Side-chain swaps in a minibinder against Limnobacter holo-ACP synthase

A cysteine partway along a beta strand is the most distinctive residue of this site on holo-ACP synthase from Limnobacter. The binder is a 65-residue, largely helical miniprotein. All structures and binding effects here are computed, and would need confirming by experiment.

Target sequence: RRHSHNEGKNGDFPSSGLAASLIGPRMLRGVGCDLVSVPRIAKALEQGGARFIARILTPLECAEYERRSAQSQKRGLSFLASRFAVKEAFSKALGTGVGGDFSFQDLSVLNDEKGAPRLVYSDRLNQWVQQHSAVVKISLSDEEDMAMGMVVIDTAINN

Starting binder: MKKTREEEDQELFEKVLAFMIKEMNELFDELGIPDDEKAQKFKEALIKAMKSLIRSVIKYLRENE

Backbone model:
Amino acid sequence: RRHSHNEGKNGDFPSSGLAASLIGPRMLRGVGCDLVSVPRIAKALEQGGARFIARILTPLECAEYERRSAQSQKRGLSFLASRFAVKEAFSKALGTGVGGDFSFQDLSVLNDEKGAPRLVYSDRLNQWVQQHSAVVKISLSDEEDMAMGMVVIDTAINN
Amino acid sequence: MKKTREEEDQELFEKVLAFMIKEMNELFDELGIPDDEKAQKFKEALIKAMKSLIRSVIKYLRENE
Repeated sequence: RRHSHNEGKNGDFPSSGLAASLIGPRMLRGVGCDLVSVPRIAKALEQGGARFIARILTPLECAEYERRSAQSQKRGLSFLASRFAVKEAFSKALGTGVGGDFSFQDLSVLNDEKGAPRLVYSDRLNQWVQQHSAVVKISLSDEEDMAMGMVVIDTAINN
Repeated sequence: MKKTREEEDQELFEKVLAFMIKEMNELFDELGIPDDEKAQKFKEALIKAMKSLIRSVIKYLRENE
């Protein structure tokens, strides 16, 4: 009946403030993808150094970048390139963004103990996510000297 | 017998596109998005963007070899 809820006939509605799976009808809010050349990221890093890293990575991500770079330059470059790609994809999926100005500093993309992506939001982005009961799924990887990011954002109806 | 540059680029394009489409479908499945007309339109738009992106990156790699 009312597609905002999944209850039977009683019309009971989940309250706001829960994860998106508990709110009525969902809508696909946006999708985005990006693909970057790892060699191009390497050149940009050579030219910009720490400033280039700081434009892409949050402080949380910088710690992980350092750890991966200590393992090898290739691991560090892959981390940097994939975070650039997925953050560009995130910006695209948001459309005009969070109030019109998504920043790469609004999103940290880390890994849990099983290696799956784990997202940490700035206060500003977290507020938007809570307001819209947003569910964000991302994919990132690298293949053939390319790094890719994909983002799918689903929200409760009323954007 | 060696492959031409064009054959190598086409193989790379197809490989990366197939991989990106697979990842897209997995993300849609994880969100439980029904395979309706709206979802298909989003997927079509995303695939078009993927093709453009892959062509752009391949061009960059070849110009900077």

The cysteine is the target's Cys33. Each design makes one swap in the incumbent, the best binder so far, beginning with the starting sequence.

Design 1. E30W puts a large aromatic in place of Glu30 in the binder's first helix. The starting binder has no reliably modelled pose, so no contacts can be assigned to the glutamate. Bearing the swap, the binder is predicted to bind less strongly. Its placement is still uncertain, leaving no structural explanation, and the starting sequence stays.

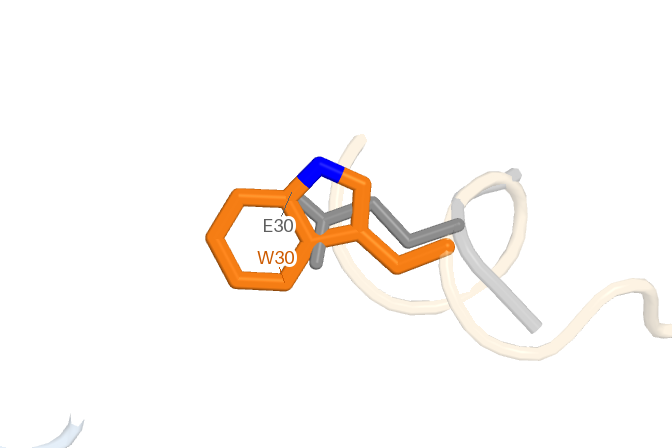
E30W, with the old binder laid onto the new pose, the old side chain gray and the new one orange; target residues, blue in close-ups, are too distant to be drawn. Throughout, dashed lines are the polar contacts of just the one model drawn; only those that persist from model to model count as bonds in the text.

Design 2. Next is E23M, replacing another first-helix glutamate with no assignable partners. Predicted call: greatly enhances binding. The binder now has a defined pose, with Met23 lying against the target's Ser139, Met148 and Met150. A flexible, nonpolar side chain probably suits this methionine-rich strand surface, where a carboxylate would be costly to bury. This becomes the incumbent.

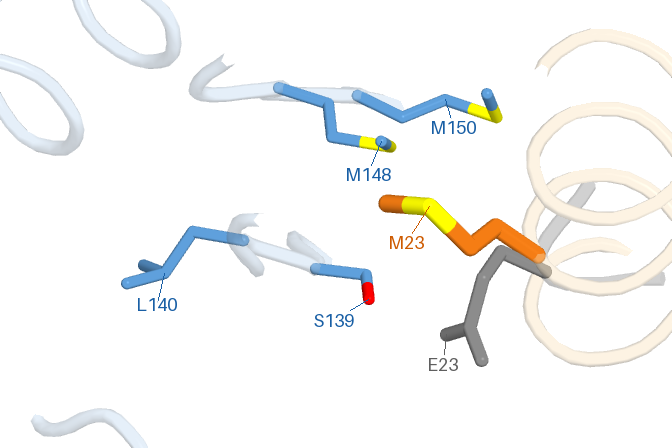
E23M, shown with target Ser139, Leu140, Met148 and Met150.

Design 3. V57K changes a second-helix valine that rests on the target's Leu35, Val36, Ser37 and Met146. For this variant, predicted binding strength shrinks sharply. Lys57 hydrogen-bonds to the Leu35 backbone and still touches Leu35 and Met146, but not Val36 or Ser37. The binder's Leu12 and Val16 also lose target Met146, and its Tyr60 loses target Ser37. A long, charged side chain seems to fit poorly in a compact nonpolar spot. Val57 stays.

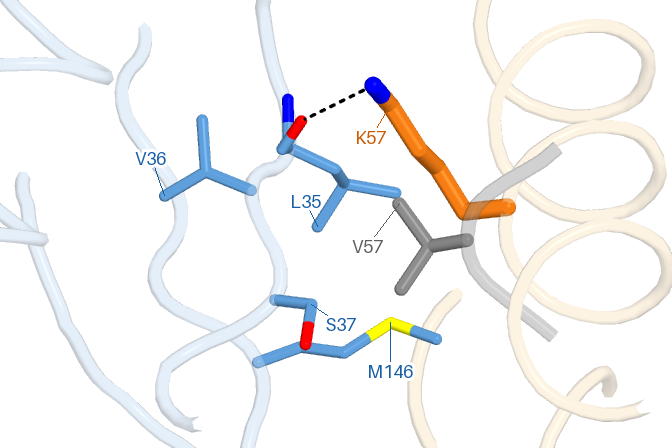
V57K, shown with target Leu35, Val36, Ser37 and Met146.

Design 4. F19I replaces a first-helix phenylalanine that contacts the target's Ser141 and Met148. With this swap, the binder is predicted to bind far more strongly. Ile19 meets target Glu143 and Met148. Binder Val16 now reaches Met148 and binder Met23 reaches Ser141, although binder Met20 loses target Leu35. The smaller side chain may let its neighbours settle closer to the strands. The new incumbent carries E23M and F19I.

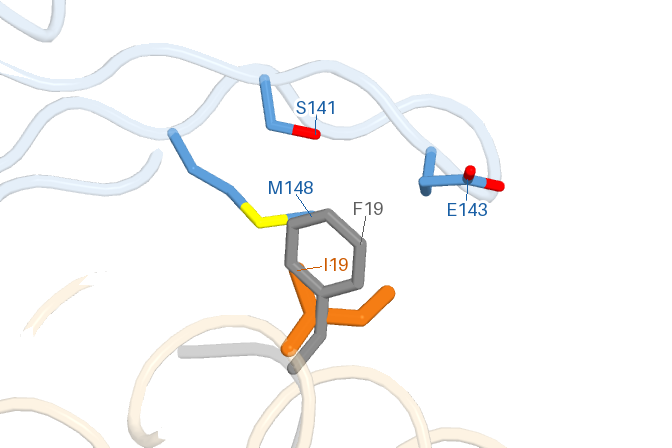
F19I, shown with target Ser141, Glu143 and Met148.

Design 5. V16I adds one carbon to a first-helix valine lying against the target's Leu35, Met146 and Met148. The predicted call is no appreciable effect on binding. Ile16 keeps those partners and extends to target Glu143 and Glu144. Brushing charged residues with a nonpolar group presumably adds little once the hydrophobic contacts are made. The incumbent keeps Val16.

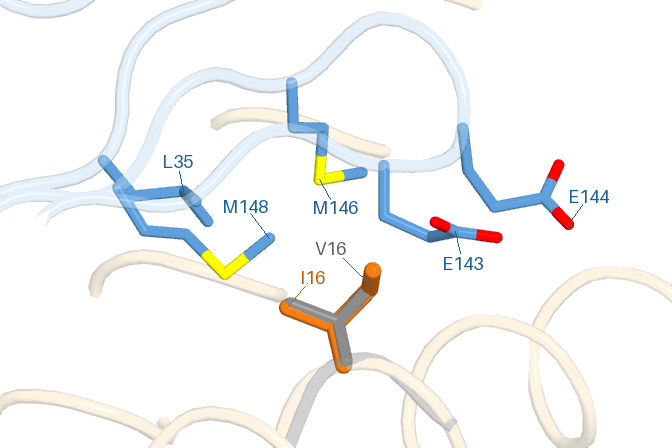
V16I, shown with target Leu35, Glu143, Glu144, Met146 and Met148.

Design 6. V57W returns to the binder valine seated on target Leu35, Val36, Ser37 and Met146. For the tryptophan variant, computed binding strength falls steeply. Trp57 holds all of these but Val36, while binder Leu12 loses target Glu144 and Met146, and binder Lys15 stops packing against Glu144. Since lysine also fares badly, size is the likely common problem: a large side chain here may prop the first helix away from the target's loop. The swap is dropped.

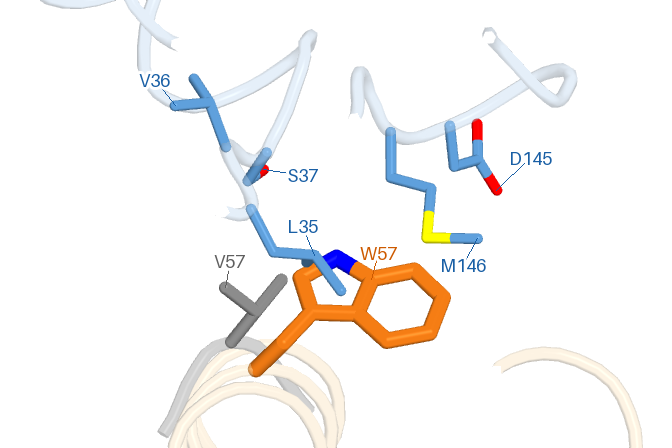
V57W, shown with target Leu35, Val36, Ser37, Asp145 and Met146.

Design 7. L53T shortens a second-helix leucine that lies along the target's Cys33, Asp34 and Leu35. Bearing threonine, the binder is expected to bind less strongly. Thr53 touches only Leu35. It is probably too short to span this stretch of strand, and beta-branched residues are also less comfortable in a helix. The incumbent stands.

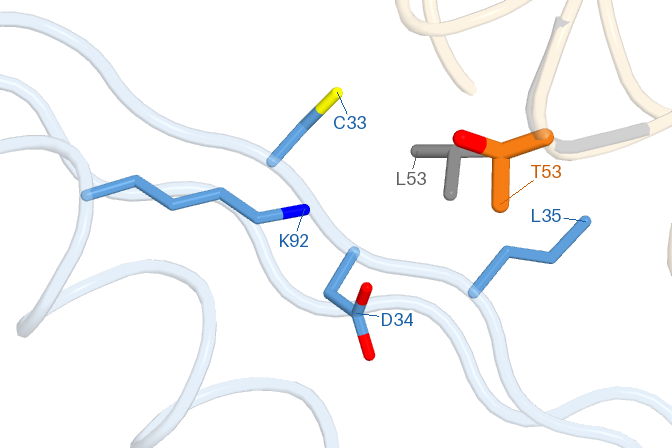
L53T, shown with target Cys33, Asp34, Leu35 and Lys92.

Design 8. L61A trims a leucine near the end of the second helix, whose one partner is the target's Pro39. Predicted call: binding stays about the same. Ala61 has no lasting contact with the target. Elsewhere, binder Met20 gains target Leu35, binder Phe42 gains target Gly30, and binder Asn64 hydrogen-bonds to target Lys43. Either the proline contact is worth little or these gains offset its loss. Leu61 is retained.

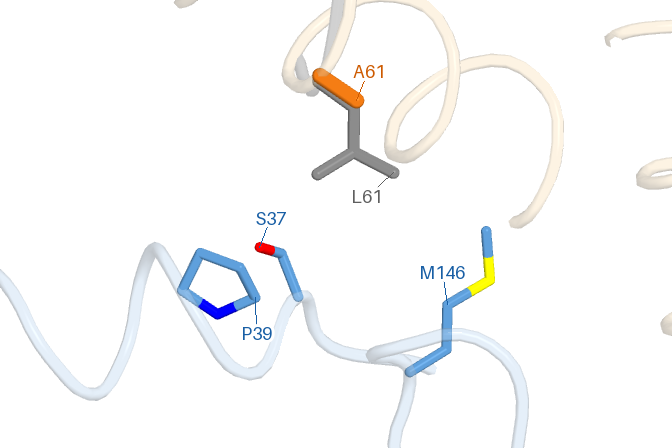
L61A, shown with target Ser37, Pro39 and Met146.

Design 9. L53Q puts a polar amide in place of the binder leucine that covers target Cys33, Asp34 and Leu35. For this variant, the modelled strength of binding grows. Gln53 lies against Cys33 and Leu35 and hydrogen-bonds to the backbone of both, while binder Met20 picks up target Leu35. Glutamine appears to have the reach that threonine lacks, plus a way to satisfy exposed backbone groups that leucine can only cover. L53Q joins E23M and F19I in the incumbent.

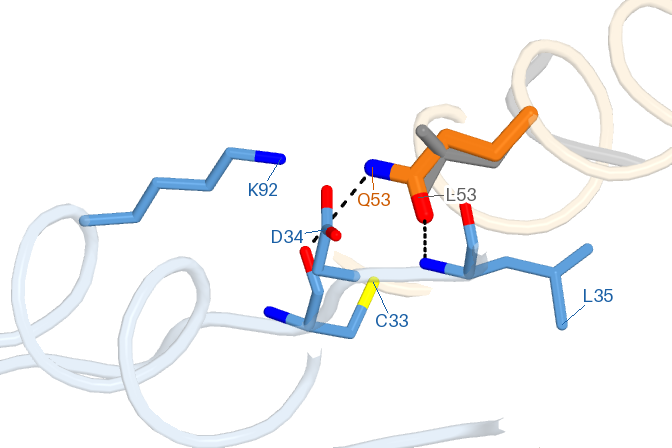
L53Q, shown with target Cys33, Asp34, Leu35 and Lys92.

Design 10. M20Y replaces a first-helix methionine nestled among the target's Cys33, Leu35, Met148 and Met150. Carrying tyrosine, the binder is predicted to bind less strongly. Tyr20 keeps these partners and adds hydrogen bonds to the backbone of target Asp34 and Leu35. However, binder Gln53 loses its own bond to Leu35, binder Met50 loses target Met150, and binder Val57 loses target Val36. The rigid ring seems to make its contacts at the second helix's expense. Met20 stays.

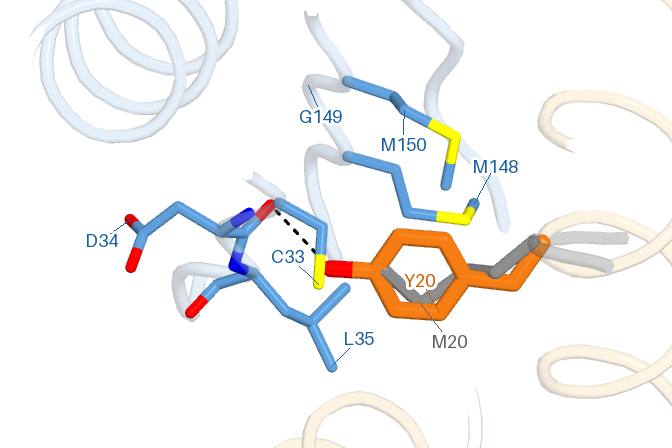
M20Y, shown with target Cys33, Asp34, Leu35, Met148, Gly149 and Met150.

Design 11. M23E restores the original glutamate where the binder's methionine now spans target Ser139, Leu140, Ser141, Met148 and Met150. The prediction is greatly reduced binding. Glu23 makes only a hydrogen bond to Ser139. Binder Val16 loses target Met148, and binder Gln53 no longer packs against target Leu35. Together with design 2, this suggests that nonpolar packing here anchors the interface, even with the later swaps present. The incumbent keeps Met23.

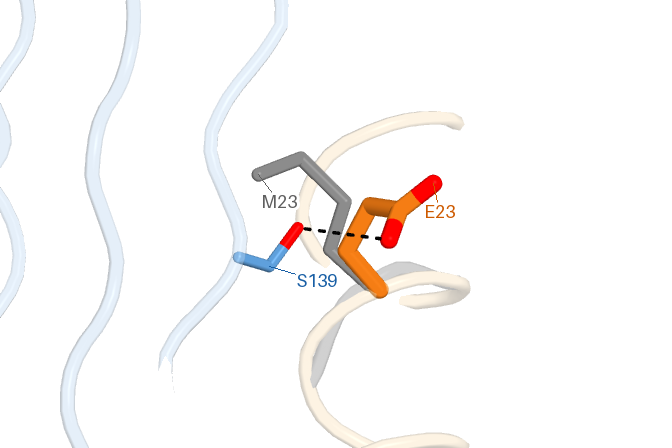
M23E, with the old binder laid onto the new pose, shown with target Ser139.

Design 12. L12R brings a positive charge to a first-helix position where leucine touches the target's Glu144 and Met146. For this variant, predicted binding strength holds roughly steady. Arg12 keeps both contacts, forms salt bridges with target Glu144 and Asp145, and hydrogen-bonds to the Glu144 backbone. Binder Val16 gains Glu144 and binder Ile58 gains Met146. Charge pairs on a loop probably compete with water and so yield little net benefit. The swap is not carried forward.

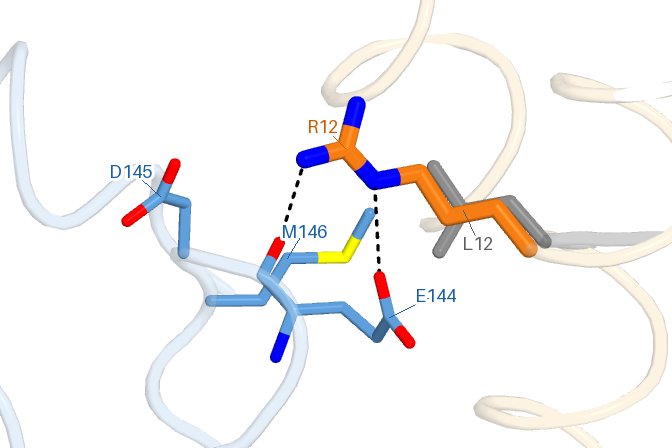
L12R, shown with target Glu144, Asp145 and Met146.

Design 13. F42R replaces a second-helix phenylalanine that sits on the target's Leu28, Gly30 and Val31. Bearing arginine, the binder is predicted to bind far less strongly. It adopts a different pose, with Arg42 against target Glu144, making a salt bridge and a backbone hydrogen bond. The original nonpolar patch offers a charged group little, and losing the ring likely removes an anchor that sets the binder's orientation. Phe42 stays.

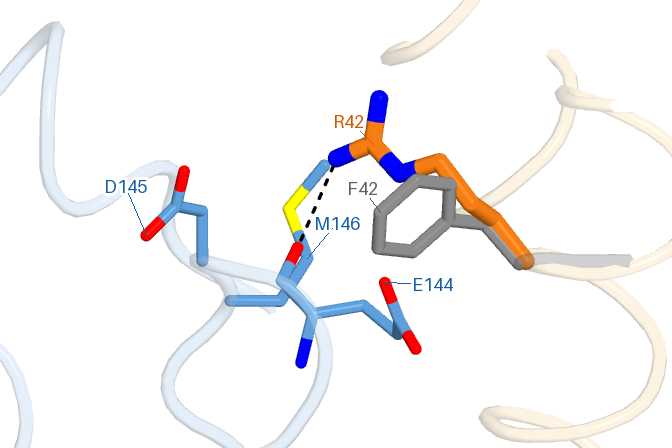
F42R, with the old binder laid onto the new pose, shown with target Glu144, Asp145 and Met146.

Design 14. L61F enlarges the binder leucine next to target Pro39. Predicted call: does essentially nothing to binding. Phe61 keeps Pro39 and also reaches target Asp145 and Met146. With alanine and phenylalanine both about level with leucine, this position looks peripheral and tolerant of size. The incumbent is unchanged.

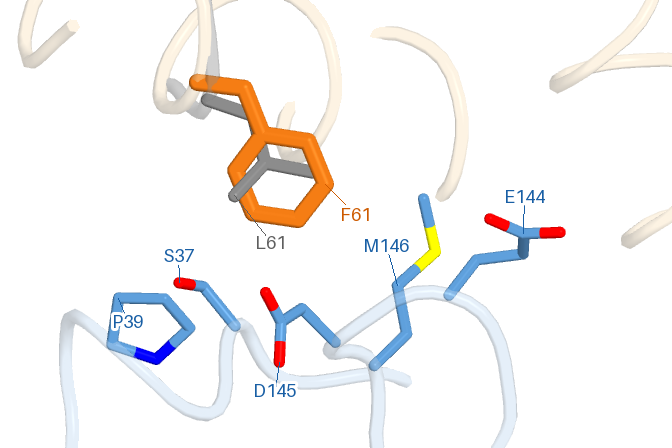
L61F, shown with target Ser37, Pro39, Glu144, Asp145 and Met146.

Design 15. L27F places a ring where a first-helix leucine contacts the target's Lys137, Ile138, Ser139, Met150 and Val152. For this variant, the expected strength of binding drops sharply. Phe27 has the same partners, but binder Val16 loses target Met148, binder Met20 loses target Met150, and binder Phe28 loses target Val152. The bulkier side chain may act as a wedge, loosening contacts along the helix. The binder keeps Leu27.

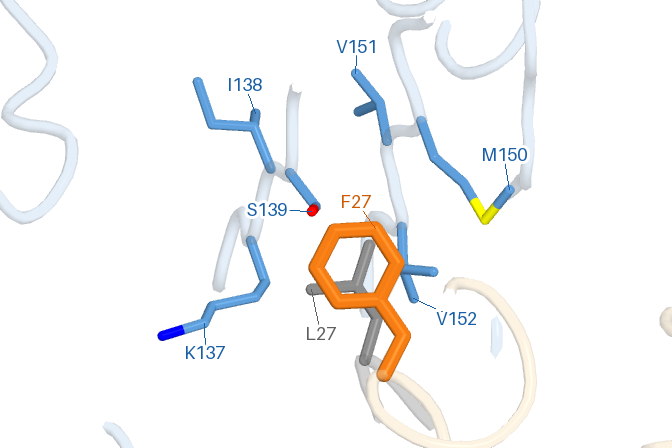
L27F, shown with target Lys137, Ile138, Ser139, Met150, Val151 and Val152.

Design 16. M50A cuts back a second-helix methionine that touches the target's Met150. With alanine, the binder is predicted to bind with about the same strength. Ala50 only grazes target Cys33. The lost contact may be dispensable because binder Met20, Met23 and Leu27 already cover target Met150 in the incumbent, which stays as it is.

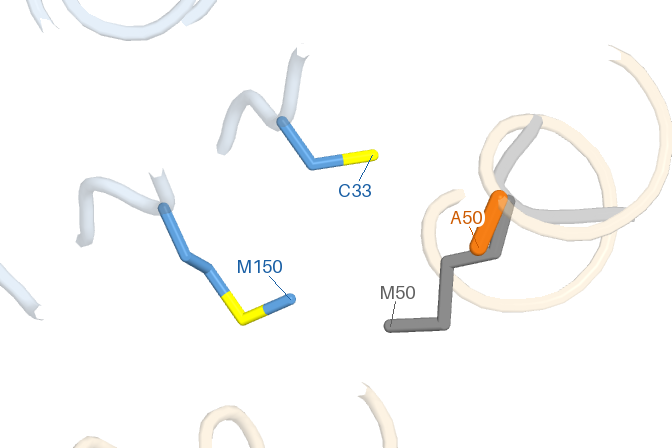
M50A, shown with target Cys33 and Met150.

Design 17. K15R swaps a first-helix lysine that forms salt bridges with the target's Glu143 and Glu144 and rests against the latter. The predicted call is little or no change in binding. Arg15 pairs only with Glu144, which binder Val16 now also touches. Either positive side chain seems adequate beside these acidic residues. Lys15 is retained.

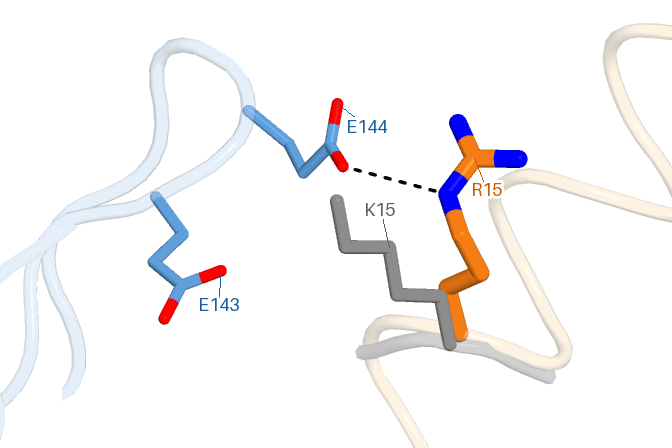
K15R, shown with target Glu143 and Glu144.

The overall best is design 9, carrying E23M, F19I and L53Q. It is predicted to bind far more strongly than the starting binder, with a confidently modelled interface.

Final binder: MKKTREEEDQELFEKVLAIMIKMMNELFDELGIPDDEKAQKFKEALIKAMKSQIRSVIKYLRENE

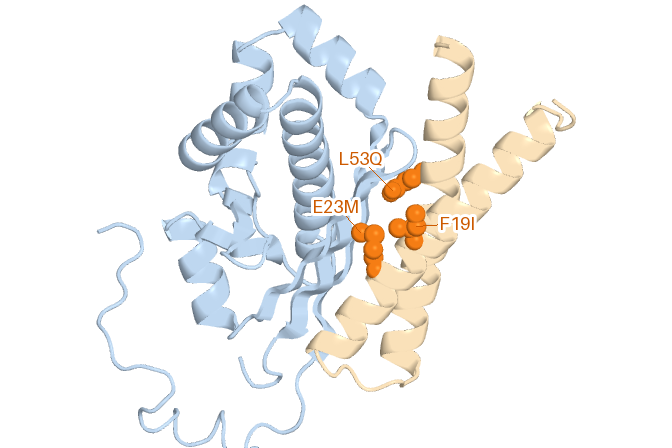
The whole final complex, with the target pale blue, the binder pale orange and the side chains that differ from the start as orange spheres.

Against this target, the predictions favor well-fitted nonpolar side chains across the strands bearing its Cys33, Leu35, Met148 and Met150. On the binder's first helix, that means methionine over glutamate at 23, isoleucine over phenylalanine at 19, methionine over tyrosine at 20, and leucine over phenylalanine at 27. Valine and isoleucine serve equally at 16.

On the second helix, they favor phenylalanine at 42 against the target's Leu28 to Val31 stretch, and a compact valine at 57 against its Leu35 to Ser37. Binder position 53 is where polarity pays, with a glutamine long enough to hydrogen-bond to the backbone of target Cys33 and Leu35. Binder positions 12, 15, 50 and 61 tolerate the swaps tried without clear gain.

The models argue against charge at binder positions 23, 42 and 57, aromatic bulk at 19, 20, 27 and 57, and a short side chain at 53. Extra salt bridges to the target's acidic loop bring no predicted benefit, and a new hydrogen bond appears worthwhile only when the surrounding packing survives it.